The target is a PRC-barrel domain containing protein from Kribbella, and the sequence used here may be just one domain of it. The binding site spans a loop near its N-terminus, neighbouring strands and short helices, and a proline-rich C-terminal tail.

Target sequence: MNSDRGPEESSAHTLVRLADVALELADPADDVRGRKVVDRNGDQVGKVDGLIIDEAERRVRFLEVGSGGFLGLGEHKQLVPVEAITRVDEDAVHIAPERTQVAGGPAYDPDLEPERRYYDDVYTYYDYPPFGGPYPR

Starting minibinder, 72 residues: MKVVLDNLSGYASITYFKKDNFQLARQILEDGSYVYWVYRDGKLVREFISDKEIDFEELYKIELERYLRELR

Folding the sequences together gives this model.
């Protein structure tokens, strides 16, 4: 099917896994993959298995959090918006939601390409400003 | 080679508030001043810097009053 319309490409704001593209973080210290994720009570939620980025804006939008499992058995993952971060240190990424809230979030299947609607649902679930909300200065 | 620029630790300095159809956010900057964002019905309606902390309930009341005056 042709596309004789000339609007800006909607894919210009497509979210992708950092691991699936040839991009690098500007500061390696911001690469929190592998760090624990702890909730506001200090309870471990899981670990950062990946980073979901807005390729056009070159910003991280979500932590891909795995709750743990054996190789080949652990496909249970949750997306946690970066707005939830309350502290980043060398031991962990700390987040405001409790572990049970993260566990109850919208289902995430890393093998599927999520629609924009799914990302909006995650933001609604956590009650943050709409996708594209405030960026730290 | 491309570079992804991000400031993940900066999110730790943002506090959020929600009441009715308003969502507010505040970031404490390194110089001690504050950035505020005001969202109404999911749209950014105001962003400003303040030299002092403004209570979220107070800001909400100010922004609600502005909204109601606009409806007249």
């Amino acid at each position: 099917m042709n596309s004789d319309r000339g609007p800006e490409e909607s894919s210009a704001h497509t979210l992708v896994r950092l691991a699936d593209v040839a991009l690098e973080l500007a500061d390696p210290a911001d690469d929190v993959r592998g760090r624990k994720v702890v909730d506001r009570n200090g309870d471990q939620v899981g670990k950062v298995d990946g980073l979901i980025i807005d390729e056009a804006e070159r910003r991280v939008r979500f932590l891909e959090v795995g709750s743990g499992g054996f190789l080949g058995l652990g496909e249970h993952k949750q997306l946690v918006p970066v707005e939830a971060i309350t502290r980043v240190d060398e031991d962990a990424v700390h987040i405001a939601p409790e572990r049970t809230q993260v566990a109850g979030g919208p289902a995430y299947d890393p093998d599927l390409e999520p629609e924009r609607r799914y990302y909006d649902d995650v933001y609604t679930y956590y009650d943050y400003p709409p996708f594209g909300g405030p960026y730290p200065r | 080679m491309k570079v992804v620029l991000d400031n993940l630790s900066g999110y730790a300095s943002i506090t959020y508030f929600k009441k009715d159809n308003f969502q507010l956010a505040r970031q404490i900057l390194e110089d001690g001043s504050y950035v505020y964002w005001v969202y109404r019905d999911g749209k950014l309606v105001r962003e400003f810097i303040s030299d002092k902390e403004i209570d979220f309930e107070e800001l909400y009341k100010i922004e609600l009053e502005r909204y109601l005056r606009e409806l007249r």

All structures and changes in binding described here were computed, and none was measured.

At the start, the binder's N-terminal loop lay against target L23 to A26 and R58 to V60. Its first helix covered the patch around target V82 and I85, and its sheet faced the tail. Each variant carried two swaps in the binder and was compared with the template, meaning the best design up to that point.

## Variant 1

The predicted effect of V3->K + D6->G on binding, judged against the starting design, was an improvement. In the binder's N-terminal loop, V3 had touched only target A26, whereas lysine also reached target E24 and formed a salt bridge. G6 gave up the aspartate's salt bridge to target R59 and its contacts with V60, but hydrogen-bonded through its backbone to target D30.

Binder L5 and N7 gained backbone hydrogen bonds to target V60 and D30, respectively, suggesting that glycine's flexibility let the loop settle more closely. Either swap could have driven the gain, and both entered the template.

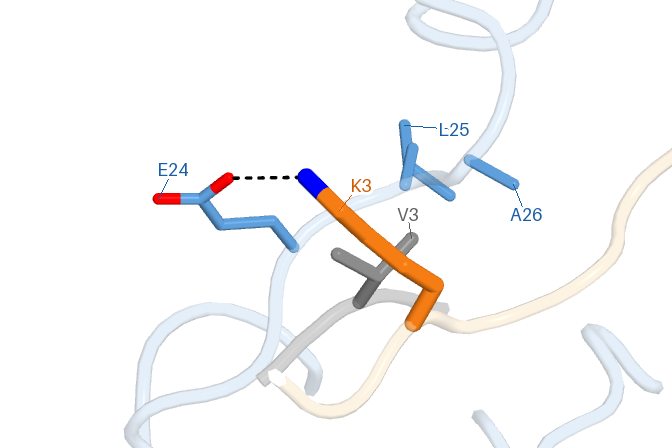
V3->K beside target E24, L25 and A26, with the old side chain gray, the new one orange and the target's residues blue. Here and below, any dashes link polar atoms that lie close in one sampled model; the text counts only contacts that most of the models share.

## Variant 2

V4->E + L5->A seemed to diminish predicted affinity sharply. Binder V4 had nestled among target L23, L25, I53 and R58 while its backbone bonded to E24 and A26. Glutamate kept only a contact with A26, and A5 lost the backbone bonds to target R58 and V60. A charge in this largely hydrophobic pocket probably dislodged the loop, although the alanine may have contributed. The template was unchanged.

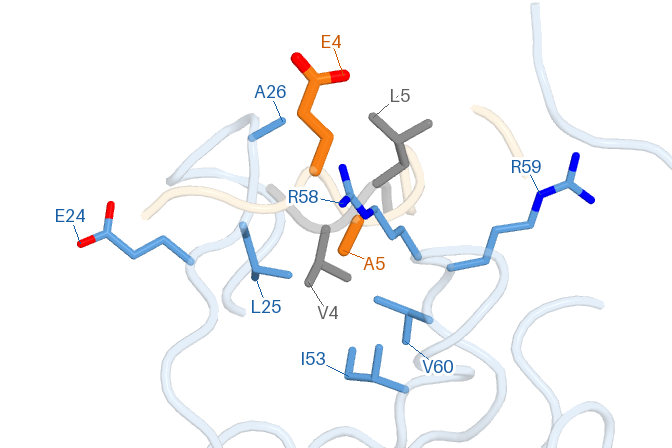
V4->E + L5->A with target E24 to A26, I53 and R58 to V60.

## Variant 3

Modelled binding under L5->F + I14->V was essentially preserved. F5 retained the backbone bonds to target R58 and V60 and added a contact with A26. In the loop after the binder's first helix, V14 rested on target P136 as isoleucine had. With the main interactions intact, side-chain size apparently mattered little in these swaps, and neither was kept.

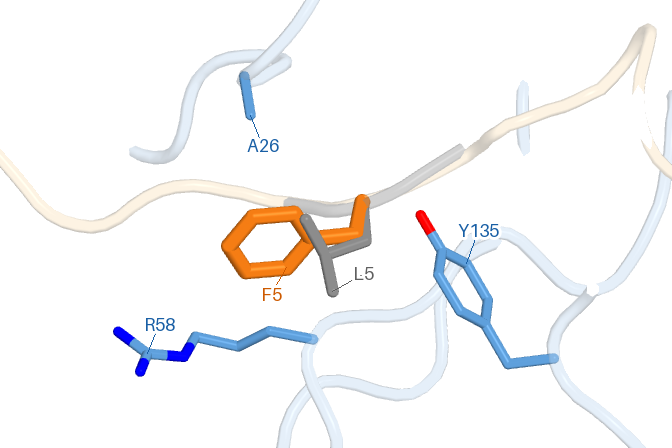
L5->F near target A26, R58 and Y135.

## Variant 4

Predicted affinity after F17->Y + Q23->M stood above that of the template. Position 17, on the binder's first strand, had no lasting contact with the target in either form. On the second strand, M23 lay against target P129, just as glutamine had.

Methionine may suit a nonpolar proline ring better, but the contacts do not explain the gain. Some even disappeared, including the salt bridge from binder K18 to target D127. Both swaps were carried forward.

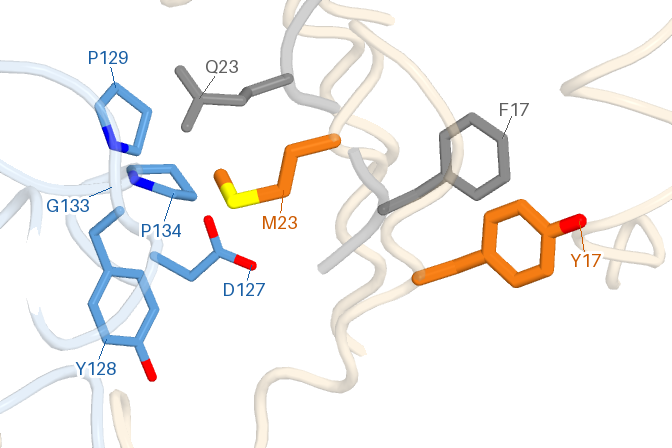
F17->Y + Q23->M with target D127 to P129, G133 and P134.

## Variant 5

The computed effect of Y11->V + Y39->F on binding was a large reduction. From the binder's helix, Y11 had hydrogen-bonded to target R59 and touched V82, E83 and P136. The shorter valine reached neither R59 nor E83. On the third strand, F39 stayed against target G133 and P134 but lost P129. The lost reach at position 11 is a plausible cause, though the swaps were not separated. Both tyrosines stayed.

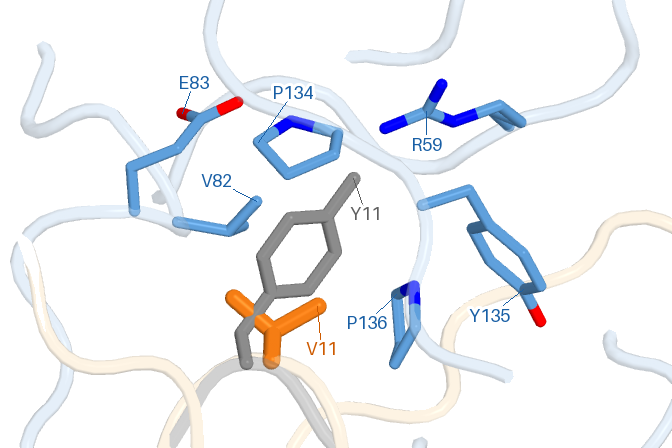
Y11->V among target R59, V82, E83 and P134 to P136.

## Variant 6

Y16->W + Q27->K appeared to weaken predicted affinity greatly. Tryptophan on the binder's first strand extended its contacts beyond target Y128 to E83, P129 and P134. On the second strand, however, K27 scarcely met the tail, losing glutamine's contact with target P136 and its hydrogen bond to the R137 backbone. Lysine may have been repelled by that arginine, or tryptophan may have crowded its neighbours. The pair was dropped.

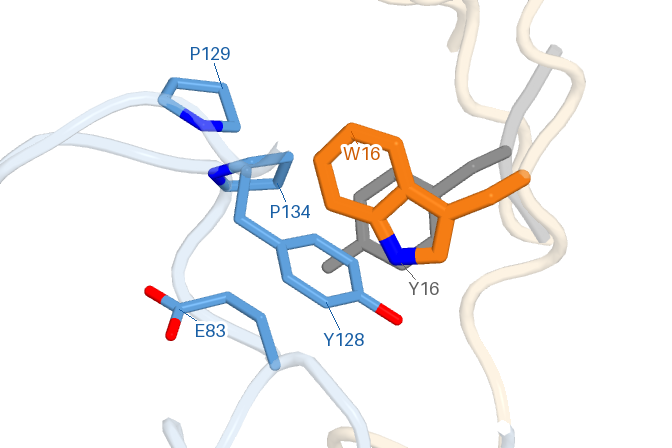
Y16->W with target E83, Y128, P129 and P134.

## Variant 7

Under V4->F + I14->Y, modelled binding was severely impaired. The binder could not be placed reliably, so there were no new contacts to interpret. V4 had occupied the pocket by target L25 and I53, and I14 had leaned on target P136. An aromatic ring may have been too bulky at either site. The template stood.

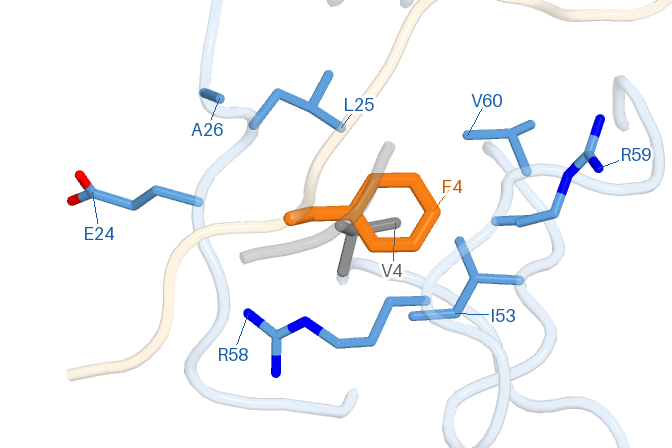
V4->F with target E24 to A26, I53 and R58 to V60.

## Variant 8

Computed affinity after K3->V + G6->D fell far below that of the template. Restoring the starting residues removed the salt bridge to target E24, the backbone bonds from binder positions 6 and 7 to target D30, and the bond from binder L5 to target V60. D6 regained its own contacts with V60, but not its original salt bridge to target R59. This reversal supported the first variant's result without separating the two swaps, and K3 and G6 remained.

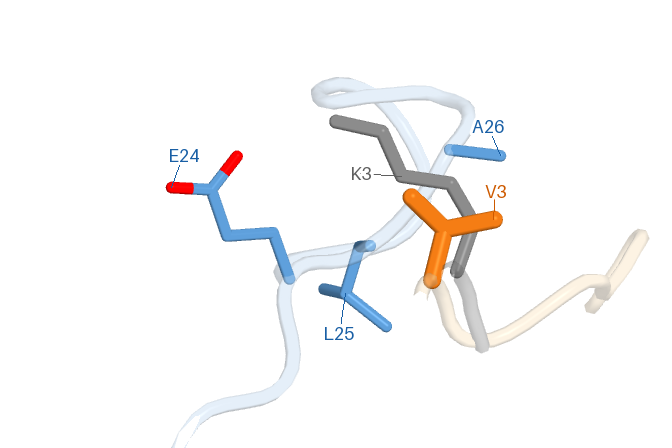
K3->V beside target E24, L25 and A26.

## Variant 9

The predicted effect of A12->G + M23->W on binding was a reduction. The methyl group of binder A12 had sat against target I85 and T86, which glycine hardly reached. Glycine also tends to destabilize helices. W23 added a contact with target Y128, but binder Y39 lost target P129, perhaps displaced by the larger ring. Neither swap was adopted.

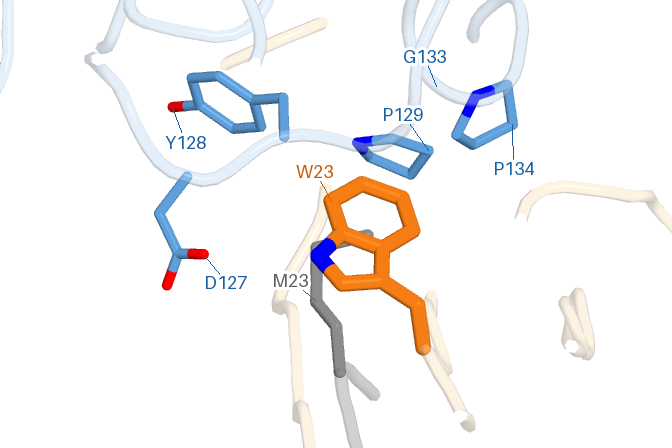
M23->W near target D127 to P129, G133 and P134.

## Variant 10

A12->V + I14->T seemed to leave predicted affinity intact. V12 shifted its contacts from target I85 and T86 to T86 and R87, while T14 only grazed target P136. Close packing at position 14 may be dispensable, or the valine may have compensated for its loss. The template was retained.

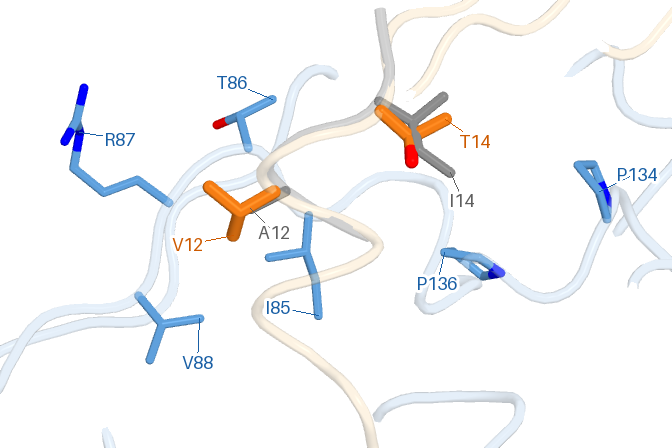
A12->V + I14->T with target I85 to V88, P134 and P136.

## Variant 11

Computed binding under A12->S + Q27->D was badly impaired. No trustworthy arrangement of the complex emerged, so any explanation is tentative. Serine would put a polar group where alanine had met target I85, and aspartate might be too short to reproduce glutamine's bond to the target R137 backbone. Both swaps were discarded.

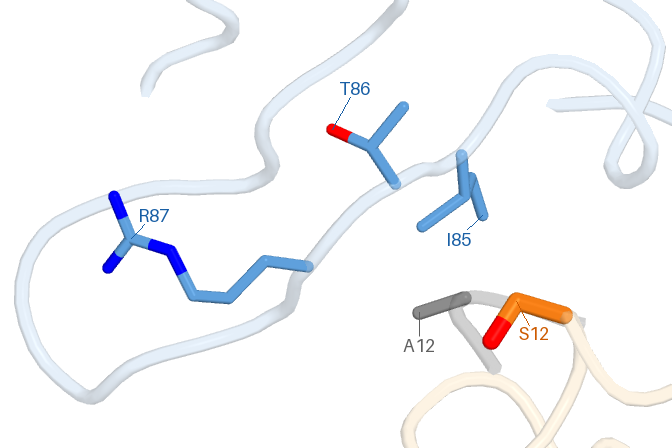
A12->S beside target I85, T86 and R87.

## Variant 12

Predicted affinity after I28->R + L44->E rose above that of the template. These positions, on the binder's second and fourth strands, had no persistent contact with the target before or after, so the contacts offer no explanation. Charged residues may simply have suited the binder's own surface better. Both joined the template.

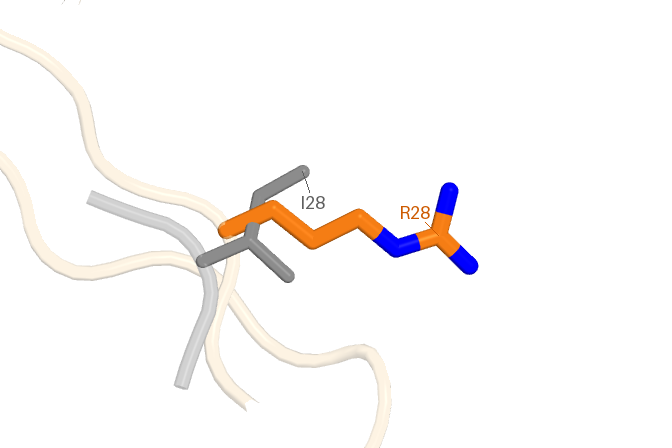
I28->R, with no target residue near enough to be drawn.

## Variant 13

The effect of V4->Y + G6->R on modelled binding was a steep reduction. Y4 still touched target L23, I53 and R58 and reached E55, but lost L25 and the backbone bonds to E24 and A26. R6 traded a backbone bond to target D30 for one to Y135. Binder K2 also lost its backbone bond to target E24, and K3 its salt bridge. The added bulk probably pushed the loop out of alignment, and the template stayed as it was.

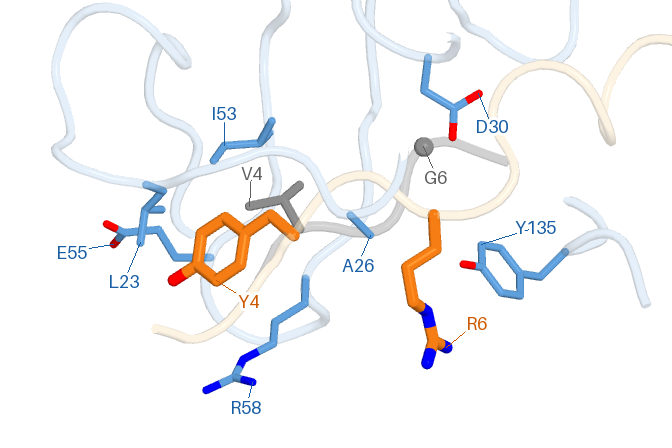
V4->Y + G6->R among target L23, A26, D30, I53, E55, R58 and Y135.

## Variant 14

L5->S + N7->L appeared to leave computed affinity about the same. S5 maintained the backbone bonds to target R58 and V60. L7 maintained the one to target D30 and added a contact with Y135, although binder G6 lost its bond to D30. Such different side chains were probably tolerated because these loop positions work mainly through the backbone. Neither was carried forward.

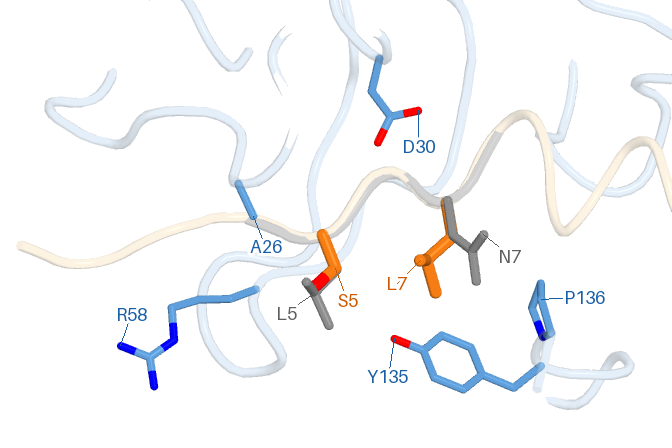
L5->S + N7->L with target A26, D30, R58, Y135 and P136.

## Variant 15

Predicted binding under N7->E + Y39->T was impaired. Binder Y39 had spread across target P129 and G132 to P134, hydrogen-bonding to the G132 backbone, whereas threonine merely brushed P129. E7 formed a salt bridge with target R59, but binder Y11 lost its hydrogen bond to that residue. The new charge pair apparently could not offset these losses, and the variant was set aside.

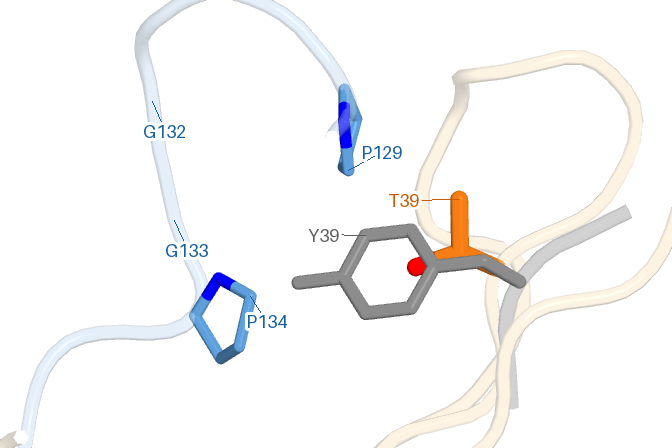
Y39->T near target P129 and G132 to P134.

## Variant 16

Expected affinity after K2->R + Y16->M stood far below that of the template. R2 made the same contacts as lysine, including a backbone bond to target E24 and a close approach to the similarly charged target R58. M16 kept target Y128 but exchanged P134 for E83, and binder Y11 and A12 shed some contacts. Losing the aromatic ring may have mattered, though these modest changes do not fully explain so large a drop. The template was kept.

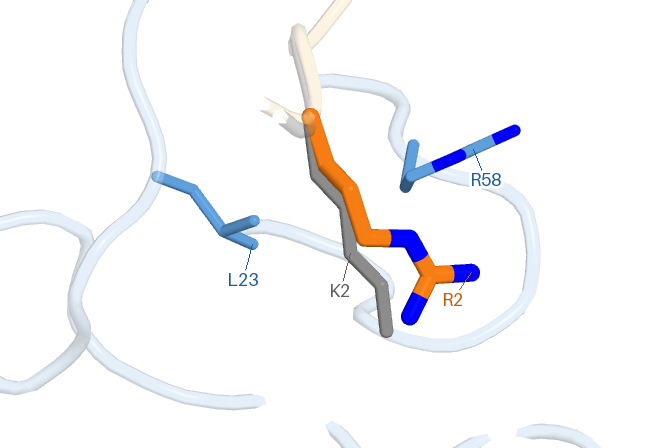
K2->R beside target L23 and R58.

## The resulting design

The best design was variant 12, which carried V3->K + D6->G + F17->Y + Q23->M + I28->R + L44->E. Its predicted binding was far better than that of the starting design, and its interface was modelled with confidence.

Final sequence: MKKVLGNLSGYASITYYKKDNFMLARQRLEDGSYVYWVYRDGKEVREFISDKEIDFEELYKIELERYLRELR

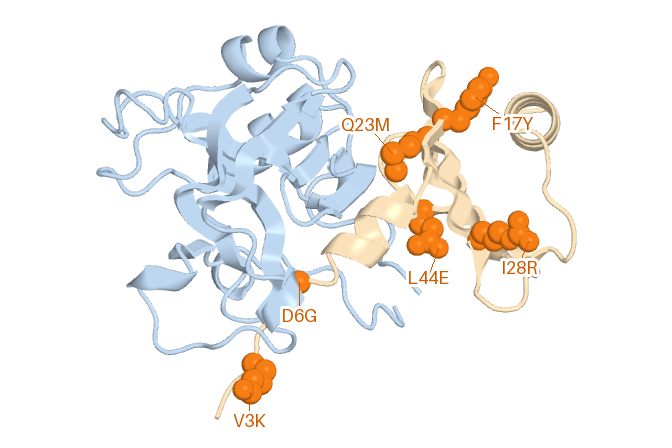
The whole final complex, with the target pale blue, the binder pale orange and the side chains that differ from the start as orange spheres.

The predictions favor a binder whose N-terminal loop makes backbone hydrogen bonds with target E24, A26, D30, R58 and V60. Within that loop, they favor a compact hydrophobic V4 in the pocket formed by target L23, L25 and I53, together with K3 beside target E24 and a flexible G6. Binder positions 5 and 7 appear more permissive, provided their backbone bonds survive.

On the binder's helix, the favored arrangement has L8, which was never varied, against target V32, V82 and I85, with Y11 reaching from target R59 to P136 and a small nonpolar residue at position 12. Against the target's tail, it has tyrosines at binder positions 16 and 39, methionine at 23 and a neutral hydrogen-bonding glutamine at 27. Away from the interface, the predictions also favor the charged pair R28 and E44.

They argue against charge or aromatic bulk at binder position 4, against replacing Y11, Y16 or Y39, against glycine or serine at 12, and against either charge at 27. Because every swap was tested alongside another, these cautions are firmest at positions 4 and 27, where different replacements repeatedly accompanied large losses in predicted binding.